Computational notebook: fitting an antibody Fv to a bacterial ABM domain

The target was an ABM domain-containing protein from bacteria, and the shown sequence may be one domain of it. The chemical problem was a mixed surface: aromatic and greasy side chains lay among acids, bases and amides, so a binder had to cover the nonpolar part without leaving charges badly matched. Nothing here was measured at the bench; the structures and the binding effects are all computational predictions. Residues are numbered sequentially along each chain, not by an antibody scheme.

Target sequence: MSYKVVLVFDLVQGMADEELRRSQEDGSFPNLLAAQPGFREFELVKVNESKTLSIQTWETEKDWWQALETVRQQAASTAADPPRENILISRDFLGGWVKAHRAVGG

Starting antibody, heavy then light chain: VH: QVQLVQSGAEVKKPGSSVKVSCKASGYTFTGPIINWVRQAPGQGLEWMGRVFLDSGETDYAEKFKKRVTITADKSTSTAYMELSSLRSEDTAVYYCARTDLDYLDFAYWGQGTLVTVSS VL: EIVLTQSPDFQSVTPKEKVTITCSANSALGFVYWYQQKPDQSPKLWVHGDSSLASGVPSRFSGSGSGTDFTLTINSLEAEDAATYYCHHVLKGLGTFGGGTKVEIK

Predicted starting complex, target first:
Amino acid sequence: MSYKVVLVFDLVQGMADEELRRSQEDGSFPNLLAAQPGFREFELVKVNESKTLSIQTWETEKDWWQALETVRQQAASTAADPPRENILISRDFLGGWVKAHRAVGG
Amino acid sequence: QVQLVQSGAEVKKPGSSVKVSCKASGYTFTGPIINWVRQAPGQGLEWMGRVFLDSGETDYAEKFKKRVTITADKSTSTAYMELSSLRSEDTAVYYCARTDLDYLDFAYWGQGTLVTVSS
Amino acid sequence: EIVLTQSPDFQSVTPKEKVTITCSANSALGFVYWYQQKPDQSPKLWVHGDSSLASGVPSRFSGSGSGTDFTLTINSLEAEDAATYYCHHVLKGLGTFGGGTKVEIK
């Protein structure tokens, strides 16, 4: 049984590719999460020029929340990092347990 | 808007148990963590534990671990805190609080439930 | 186990004067949260972990600090600021409140 997390990012118009680029850097929030216990995978999805998704798989719901708590504390400890222009307008979260799975050829 | 509504005040005898409910309401029930915090008269806030609403997983403060059971019913968006083997020093206001999705602080609090333990 | 020690336990302060509340941790933290509580009311989130103010909190409040020492400041005390203030930290599923600082108008 695995836990899925979907984050939906609404961005400044035209900034989807930049958000995806930032998300893949060393020390990015997604990469810090990927180092936490219970992480399995993430996929970054471009929906359009102002919207992206982060789709993540975790072993448990608690693993996800504890990872988020840990990474937020880690990110705050690097407050000396130069600020970037904020391209995020809003963020939504959905989480749930996988109840069914089907794959082709696998 | 998210609101947390708790069950009413209770008077209990030492040695008994109390179960306090906390019902979440709002547009969607998307705050998956409900925390329980108590406050004895004239005293500070004391975190007791939390429940993850989707999985039912819990974390407990060591002080309460042997006497507290926190549960959730996601079909009714309700969390419960049950404290057993009550003593007079368990007299307190018991609050539920929901972890915020973005800031991870406790942005939403119930109104509190007074539990009085008297012999 | 994280222990948060607030100081002072109590302050009686003349209106318009500066109030400083400290929260000391027994190990380094990225941030703490601050809550205000008035008598017979539920606590209210006052300062977020990134030191931004919660909605409706007057600009005379500020949060600062890093490592083991954190401060909540009221730069010019108003009558409505009389309350008890708590610092709070959550990491790895453990929540901890400081002991509180009661602020009264002299």

In the starting model, the heavy chain covered target Trp65 with Ile33, Phe52, Leu101 and Leu104. Around this patch, heavy Arg50 paired with target Glu69, heavy Asp59 with Lys62, and heavy Asp102 with Arg91. Light Phe31, His89 and Leu91 lay along the target helix near Gln73. Heavy Asp54 and Glu57 sat uncomfortably close to another acid, target Glu61. This antibody was the first baseline.

Round 1. The mutation was heavy Ile33Pro, in the first heavy loop, where the isoleucine packed against target Trp65. Regarding the target, the Ile33Pro variant was predicted to be a better binder than the baseline, and it became the new baseline. Proline kept the same contact with Trp65, so the contacts do not explain the gain; proline's more restricted backbone may have helped.

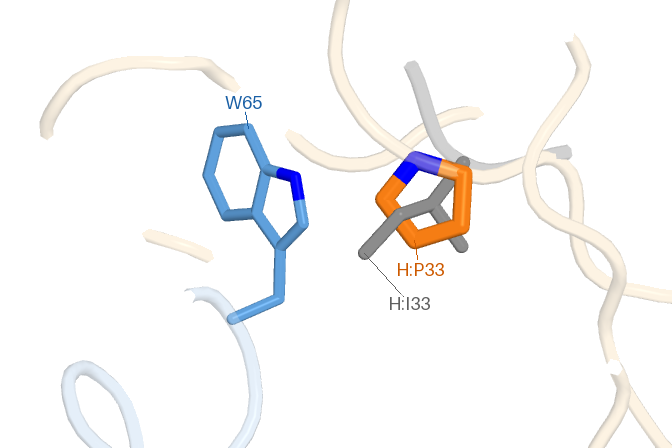
Heavy Ile33Pro beside target Trp65, with the old side chain in gray, the new one in orange and the target in blue. Throughout, dashed lines are the polar contacts of just the one model drawn; the text counts only contacts that most of the models share.

Round 2. Heavy Leu101Phe changed the third heavy loop, where leucine touched target Trp65 and Phe93. The mutation was expected to strengthen the complex, and it was carried forward. Phenylalanine still covered both residues and also reached Leu7, Leu68 and Arg91. The likely reason is size: a larger aromatic side chain could cover more of this nonpolar patch.

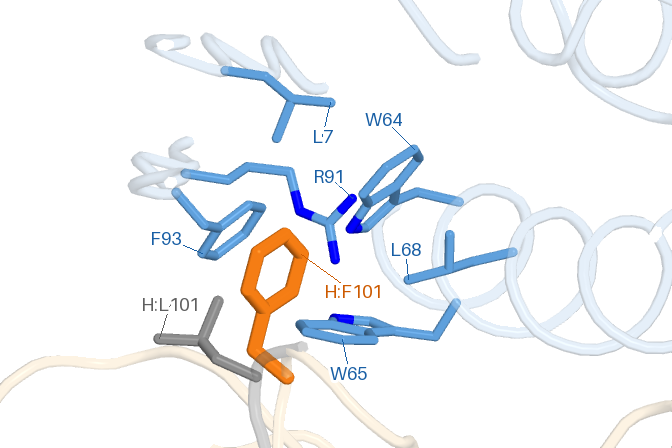
Heavy Leu101Phe among target residues Leu7, Trp64, Trp65, Leu68, Arg91 and Phe93.

Round 3. Four mutations came together: heavy Arg50Asn + heavy Thr58Ile + light Gly30Tyr + light Phe31Val. Heavy Arg50 held a salt bridge with target Glu69, and the backbone of heavy Thr58 hydrogen-bonded to Lys62. In the first light loop, Gly30 and Phe31 both made backbone hydrogen bonds to Gln73, and Phe31 also packed on Arg72, Gln73 and Ala76. For binding to the target, the combination was predicted to be harmful, and the baseline stood. Asn50 had no steady contact, while Ile58 kept its backbone bond. Tyr30 found Gln73, Gln74 and Ser77, but Val31 lost Arg72 and the backbone bond. Losing the charge pair with Glu69 probably contributed, though the shares cannot be separated.

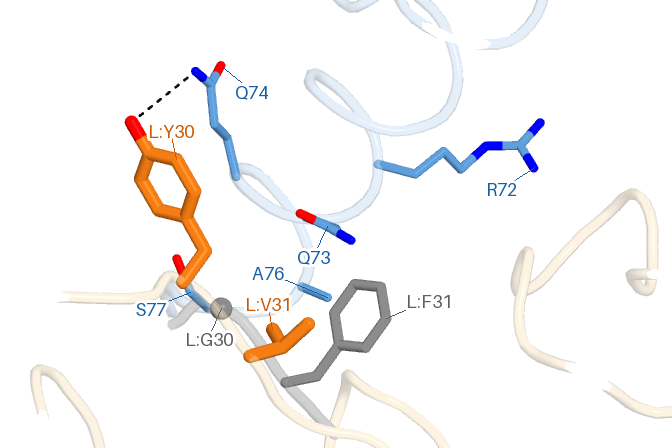
Light Gly30Tyr and Phe31Val near target Arg72, Gln73, Gln74, Ala76 and Ser77.

Round 4. Light Lys92Arg was tried alone in the third light loop, where the lysine's backbone hydrogen-bonded to target Glu69. Predicted outcome: no change in affinity, so the baseline was kept. Arginine made the same backbone bond. That fits a swap which preserved both the positive charge and the only listed contact.

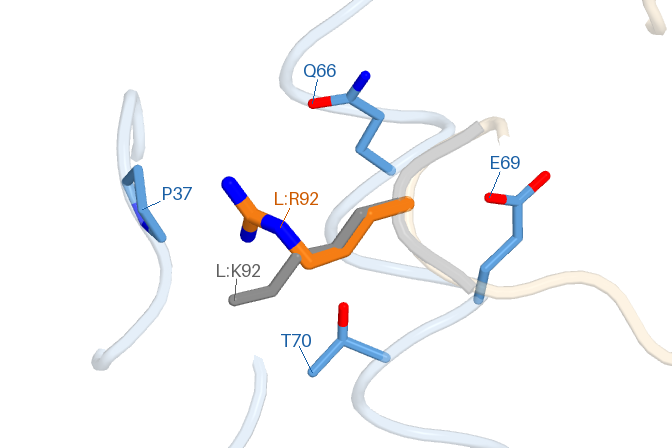
Light Lys92Arg with target Pro37, Gln66, Glu69 and Thr70.

Round 5. The set was heavy Phe52Leu + heavy Asp59Ser + light Leu29Gly + light Phe31Met. In the second heavy loop, Phe52 packed on target Glu61, Lys62 and Trp65, while Asp59 formed a salt bridge with Lys62 and a hydrogen bond to Gln66. Light Leu29 only grazed Gln73 and Ser77; light Phe31 lay on Arg72, Gln73 and Ala76. Against this target, the four-mutation variant was modelled as a worse binder than the baseline, which was retained. Leu52 and Met31 kept their predecessors' contacts, but Ser59 had none that lasted. The lost charge pair with Lys62 is the plainest suspect, not a proven cause.

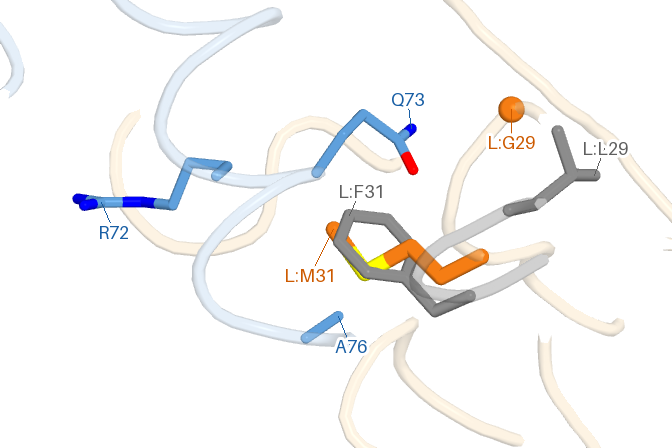
Light Leu29Gly and Phe31Met facing target Arg72, Gln73 and Ala76.

Round 6. Heavy Pro32Tyr + heavy Ser55Met + heavy Phe106Leu + light Lys92Arg were combined. Heavy Pro32 touched target Trp65; heavy Ser55 hydrogen-bonded to Glu61 and packed on Glu61 and Trp97; heavy Phe106 had no steady contact; light Lys92 kept its backbone bond to Glu69. Together they were expected to strengthen the complex, and all four entered the baseline. Tyr32 stayed on Trp65. Met55 gave up Glu61 but covered Met1 and Trp97, and Arg92 added contacts with Gln66. Leu106 still touched nothing steadily. Methionine's larger nonpolar side chain may suit Trp97 better than serine did, but the gain belongs to the group.

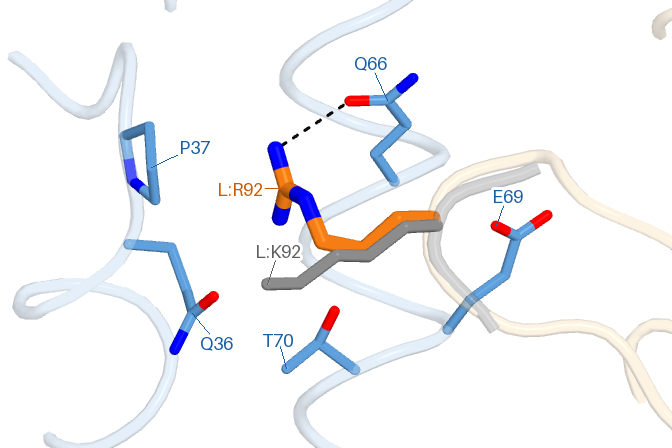
Light Lys92Arg near target Gln36, Pro37, Gln66, Glu69 and Thr70.

Round 7. The mutations were heavy Gly31Leu + heavy Phe52Gly + heavy Asp59Glu + light Phe31Trp. Heavy Gly31 only brushed target Glu61, Trp65 and Phe93. Heavy Phe52 covered Glu61, Lys62 and Trp65, heavy Asp59 engaged Lys62 and Gln66, and light Phe31 lay on Arg72, Gln73 and Ala76. For binding to the target, this set was predicted to be severely harmful, and the baseline was unchanged. Leu31 gained Phe93 and Leu94, but Gly52 and Glu59 retained only marginal contacts, Trp31 lost Gln73, and the whole antibody shifted. Removing the aromatic side chain at heavy 52 probably opened a gap over the nonpolar patch; the shift blurs any finer reading.

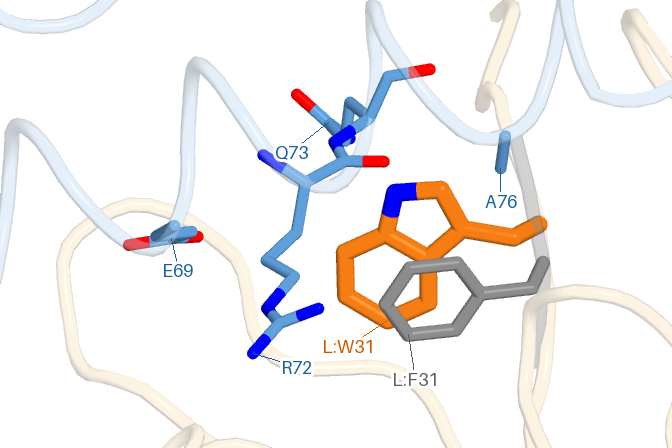
Light Phe31Trp with target Glu69, Arg72, Gln73 and Ala76.

Round 8. This round joined heavy Gly31Leu + heavy Leu53Thr + heavy Asp102Glu + light Gly95Gln. Heavy Gly31 again only brushed target Glu61, Trp65 and Phe93. Heavy Leu53 and light Gly95 had no steady contacts, and heavy Asp102 had a backbone hydrogen bond to Arg72. Predicted outcome: gain of affinity, and all four mutations were adopted. Leu31 packed on Phe93, Leu94 and Gly95. Glu102 kept the backbone bond and added a salt bridge with Arg91, while Thr53 and Gln95 stayed clear of the target. New nonpolar cover and a matched charge may both have helped, but no variant tested them apart.

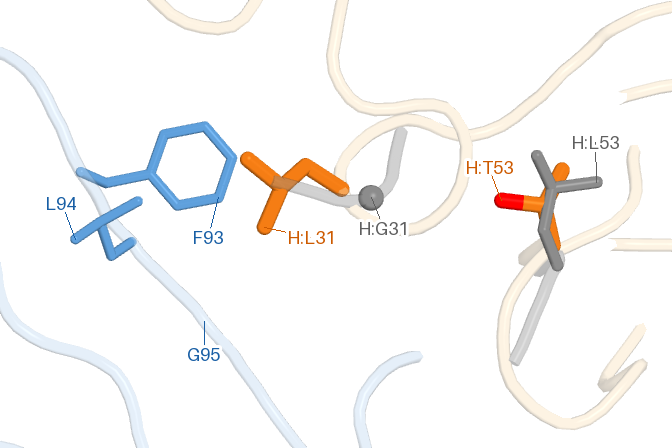
Heavy Gly31Leu and Leu53Thr near target Phe93, Leu94 and Gly95.

Round 9. Heavy Asp59Glu was tested alone, at the position where aspartate formed a salt bridge with target Lys62 and a hydrogen bond to Gln66. Regarding the target, the Asp59Glu variant was predicted to be as good a binder as the baseline, which stayed in place. Glutamate packed on Lys62 and kept the bond to Gln66, although the salt bridge was no longer seen. Both side chains are acids, which probably explains the tolerance.

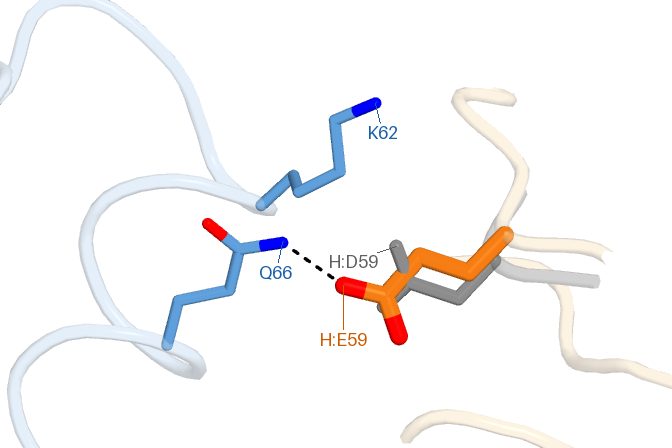
Heavy Asp59Glu beside target Lys62 and Gln66.

Round 10. Heavy Pro33Asp + heavy Phe101Tyr + heavy Leu104Glu + light Leu29Val were introduced together. Pro33, Phe101 and Leu104 all packed on target Trp65; Phe101 also spread over Leu7, Trp64, Leu68 and Phe93, and Leu104 over Leu68, Glu69 and Arg72. Light Leu29 merely grazed Gln73 and Ser77. The set was expected to weaken the complex greatly, and it was set aside. The model gave no trustworthy placement for this variant, so its new contacts cannot be read. Two added acids beside a nonpolar patch, one of them near Glu69, are a likely reason.

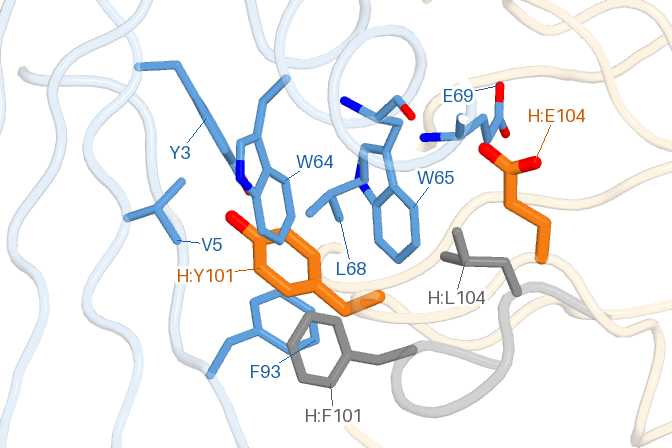
Heavy Phe101Tyr and Leu104Glu, laid onto the earlier design's pose, near target Tyr3, Val5, Trp64, Trp65, Leu68, Glu69 and Phe93.

Round 11. The group was heavy Tyr32Arg + heavy Leu104Ala + light Leu29Asn + light Gly93Thr. Heavy Tyr32 packed on target Phe93, and heavy Leu104 on Trp65, Leu68, Glu69 and Arg72. Light Leu29 sat at the edge of Gln73 and Ser77, and the backbone of light Gly93 hydrogen-bonded to Glu69. For binding to the target, the combination was predicted to be harmful, and the baseline held. Arg32 touched Trp65 and Phe93, but Ala104 lost Trp65 and Arg72, and Thr93 lost the bond to Glu69. Asn29 remained marginal. Alanine's smaller side chain probably left part of the patch uncovered.

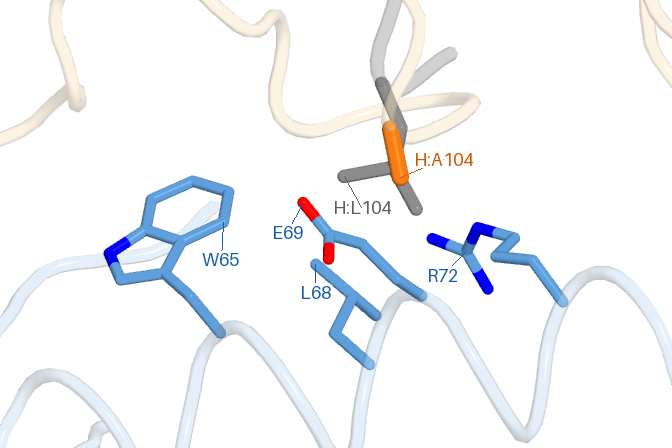
Heavy Leu104Ala with target Trp65, Leu68, Glu69 and Arg72.

Round 12. Light Leu91Thr was a single mutation in the third light loop, where leucine packed on target Thr70 and Gln73. Predicted outcome: no change in affinity, and the baseline was not replaced. Threonine made only marginal contact with Glu69 and Thr70. The leucine contact therefore seems to have contributed little, perhaps because its neighbours were polar.

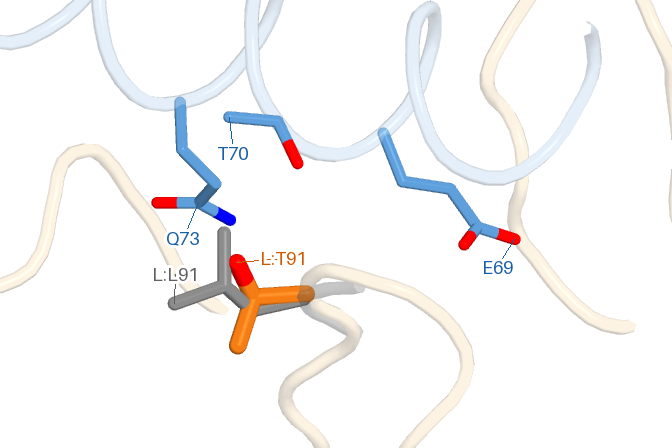
Light Leu91Thr near target Glu69, Thr70 and Gln73.

Round 13. Heavy Thr58Gly + heavy Phe101Leu + light Leu29Val + light Gly30Leu were combined. The backbones of heavy Thr58 and light Gly30 hydrogen-bonded to target Lys62 and Gln73, respectively. Heavy Phe101 covered Leu7, Trp64, Trp65, Leu68, Arg91, Asp92 and Phe93, while light Leu29 was peripheral. Regarding the target, this variant was computed to be a far worse binder than the baseline, which remained. Both backbone bonds survived, and Leu30 added packing on Gln73 and Ala76. Leu101, however, kept only Trp65 and Phe93; Val29 stayed marginal. The smaller side chain at 101 is a reasonable suspect, in line with the single swap in round 2.

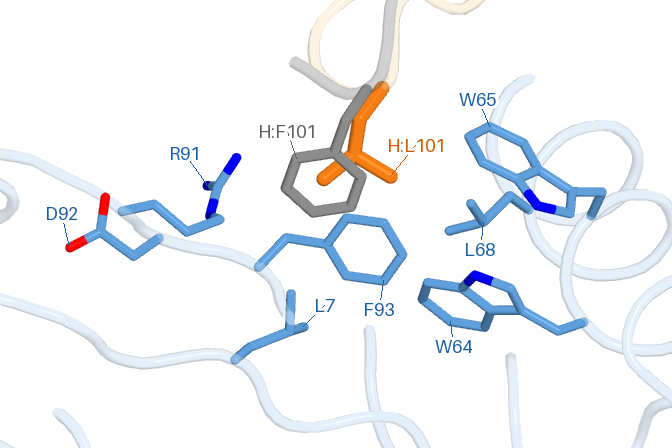
Heavy Phe101Leu among target Leu7, Trp64, Trp65, Leu68, Arg91, Asp92 and Phe93.

Round 14. The mutations were heavy Tyr103Leu + light Gly30Ala + light Val90Arg + light Gly93Lys. Heavy Tyr103 skimmed target Arg72; light Gly30 made its backbone bond to Gln73; light Val90 packed on Glu69, to which the backbone of light Gly93 also bonded. The set was expected to weaken the complex, and the baseline was kept. Ala30 preserved its bond and added packing, and Arg90 formed a salt bridge with Glu69, yet Leu103 and Lys93 had no steady contacts. Heavy Met55 and Glu57 also lost packing elsewhere. The new charge pair evidently did not make up for the rest, but the contacts do not single out a cause.

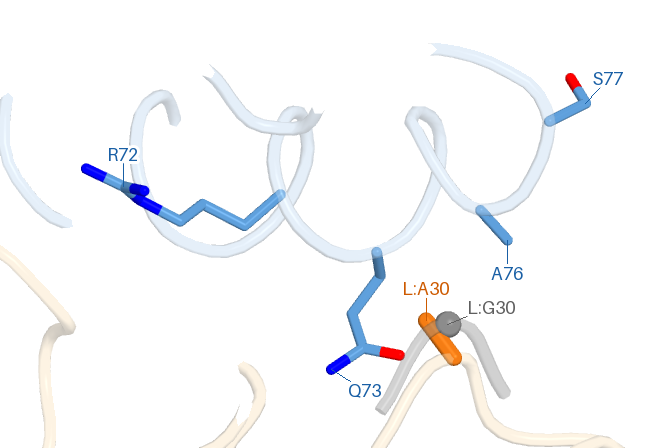
Light Gly30Ala near target Arg72, Gln73, Ala76 and Ser77.

Round 15. Heavy Tyr32Arg + heavy Asp59Lys + light Leu29Ile + light Arg92Asn were tried. Heavy Tyr32 packed on target Phe93, heavy Asp59 engaged Lys62 and Gln66, and light Leu29 and Arg92 made only passing contacts. For binding to the target, the combination was predicted to be strongly harmful, and the baseline stood. Arg32 gained a salt bridge with Asp92, and Asn92 a backbone bond to Glu69, while Ile29 stayed marginal. Lys59 held nothing, and the heavy Arg50 pairing with Glu69 disappeared. Placing lysine opposite Lys62 probably set like charges against each other.

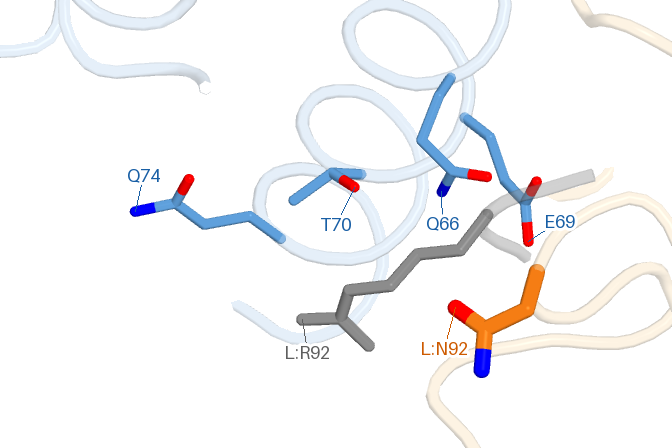
Light Arg92Asn with target Gln66, Glu69, Thr70 and Gln74.

Round 16. The set was heavy Pro33Leu + heavy Asp54Ala + heavy Glu57Asp + light Phe31Leu. Heavy Pro33 packed on target Trp65 and heavy Asp54 on Trp97. Heavy Glu57 packed on Lys62 and Trp97 and hydrogen-bonded to Thr60 and to the backbone of Glu61 and Lys62; light Phe31 lay on Arg72, Gln73 and Ala76. Predicted outcome: loss of affinity, and the baseline was left as it was. Leu33 and Leu31 kept the old contacts, but Ala54 and Asp57 barely reached the target. Aspartate's shorter side chain may have been unable to replace glutamate's bonds, though four mutations share the result.

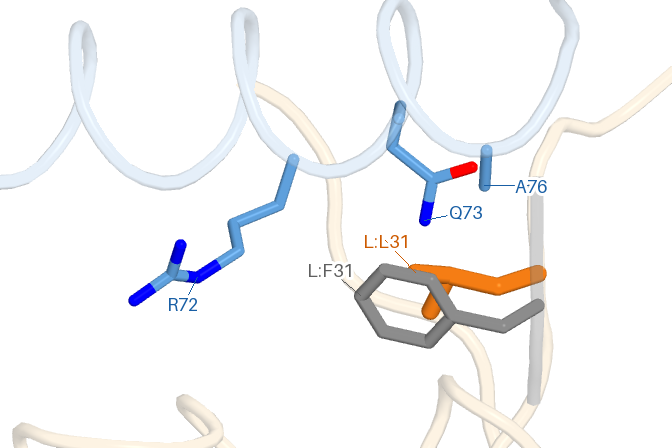
Light Phe31Leu facing target Arg72, Gln73 and Ala76.

The best design overall was the one from round 8, predicted to bind far better than the starting antibody, with a confidently modelled interface.

Best design, heavy then light chain: VH: QVQLVQSGAEVKKPGSSVKVSCKASGYTFTLYPINWVRQAPGQGLEWMGRVFTDMGETDYAEKFKKRVTITADKSTSTAYMELSSLRSEDTAVYYCARTDFEYLDLAYWGQGTLVTVSS VL: EIVLTQSPDFQSVTPKEKVTITCSANSALGFVYWYQQKPDQSPKLWVHGDSSLASGVPSRFSGSGSGTDFTLTINSLEAEDAATYYCHHVLRGLQTFGGGTKVEIK

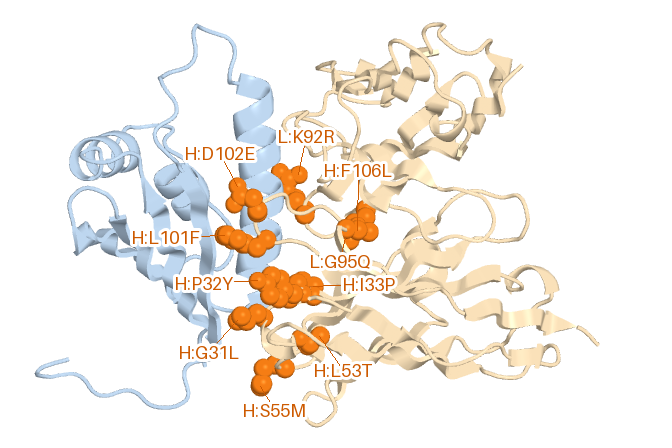
The whole final complex, with the target in pale blue, the antibody in pale orange and the side chains that differ from the start as orange spheres.

What the predictions favored was, first, a well-filled nonpolar surface over target Trp65 and Phe93. Heavy 101 carried the clearest lesson: phenylalanine beat leucine in a direct swap. Proline beat isoleucine at heavy 33 just as directly, although the contacts did not show why. Heavy 52 and 104 appear to need sizeable nonpolar side chains, and losses followed glycine at 52 and alanine or glutamate at 104, always in company. Leucine at heavy 31, tyrosine at 32 and methionine at 55 came in with winning groups, so their individual worth is unproven; leucine at 31 also appeared in a group that failed badly.

Around that patch, charges should be matched. Heavy 59 calls for an acid facing target Lys62: aspartate and glutamate were equivalent when swapped alone, while serine and lysine appeared only in losing groups. Arginine at heavy 50 suits Glu69, glutamate at 102 suits Arg91, and glutamate at 57 seems preferable to the shorter aspartate, all with the doubt that comes from grouped mutations.

On the light chain, the backbone bonds of residues 30 and 31 to Gln73 and of 93 to Glu69 look worth keeping, but keeping them did not guarantee success. No replacement for phenylalanine at light 31 appeared in a winning group, though none was tested alone. Light 91 accepted threonine, and light 92 accepted either lysine or arginine. The main things to avoid are acids set against the Trp65 patch, small side chains where it needs cover, and a positive charge at heavy 59.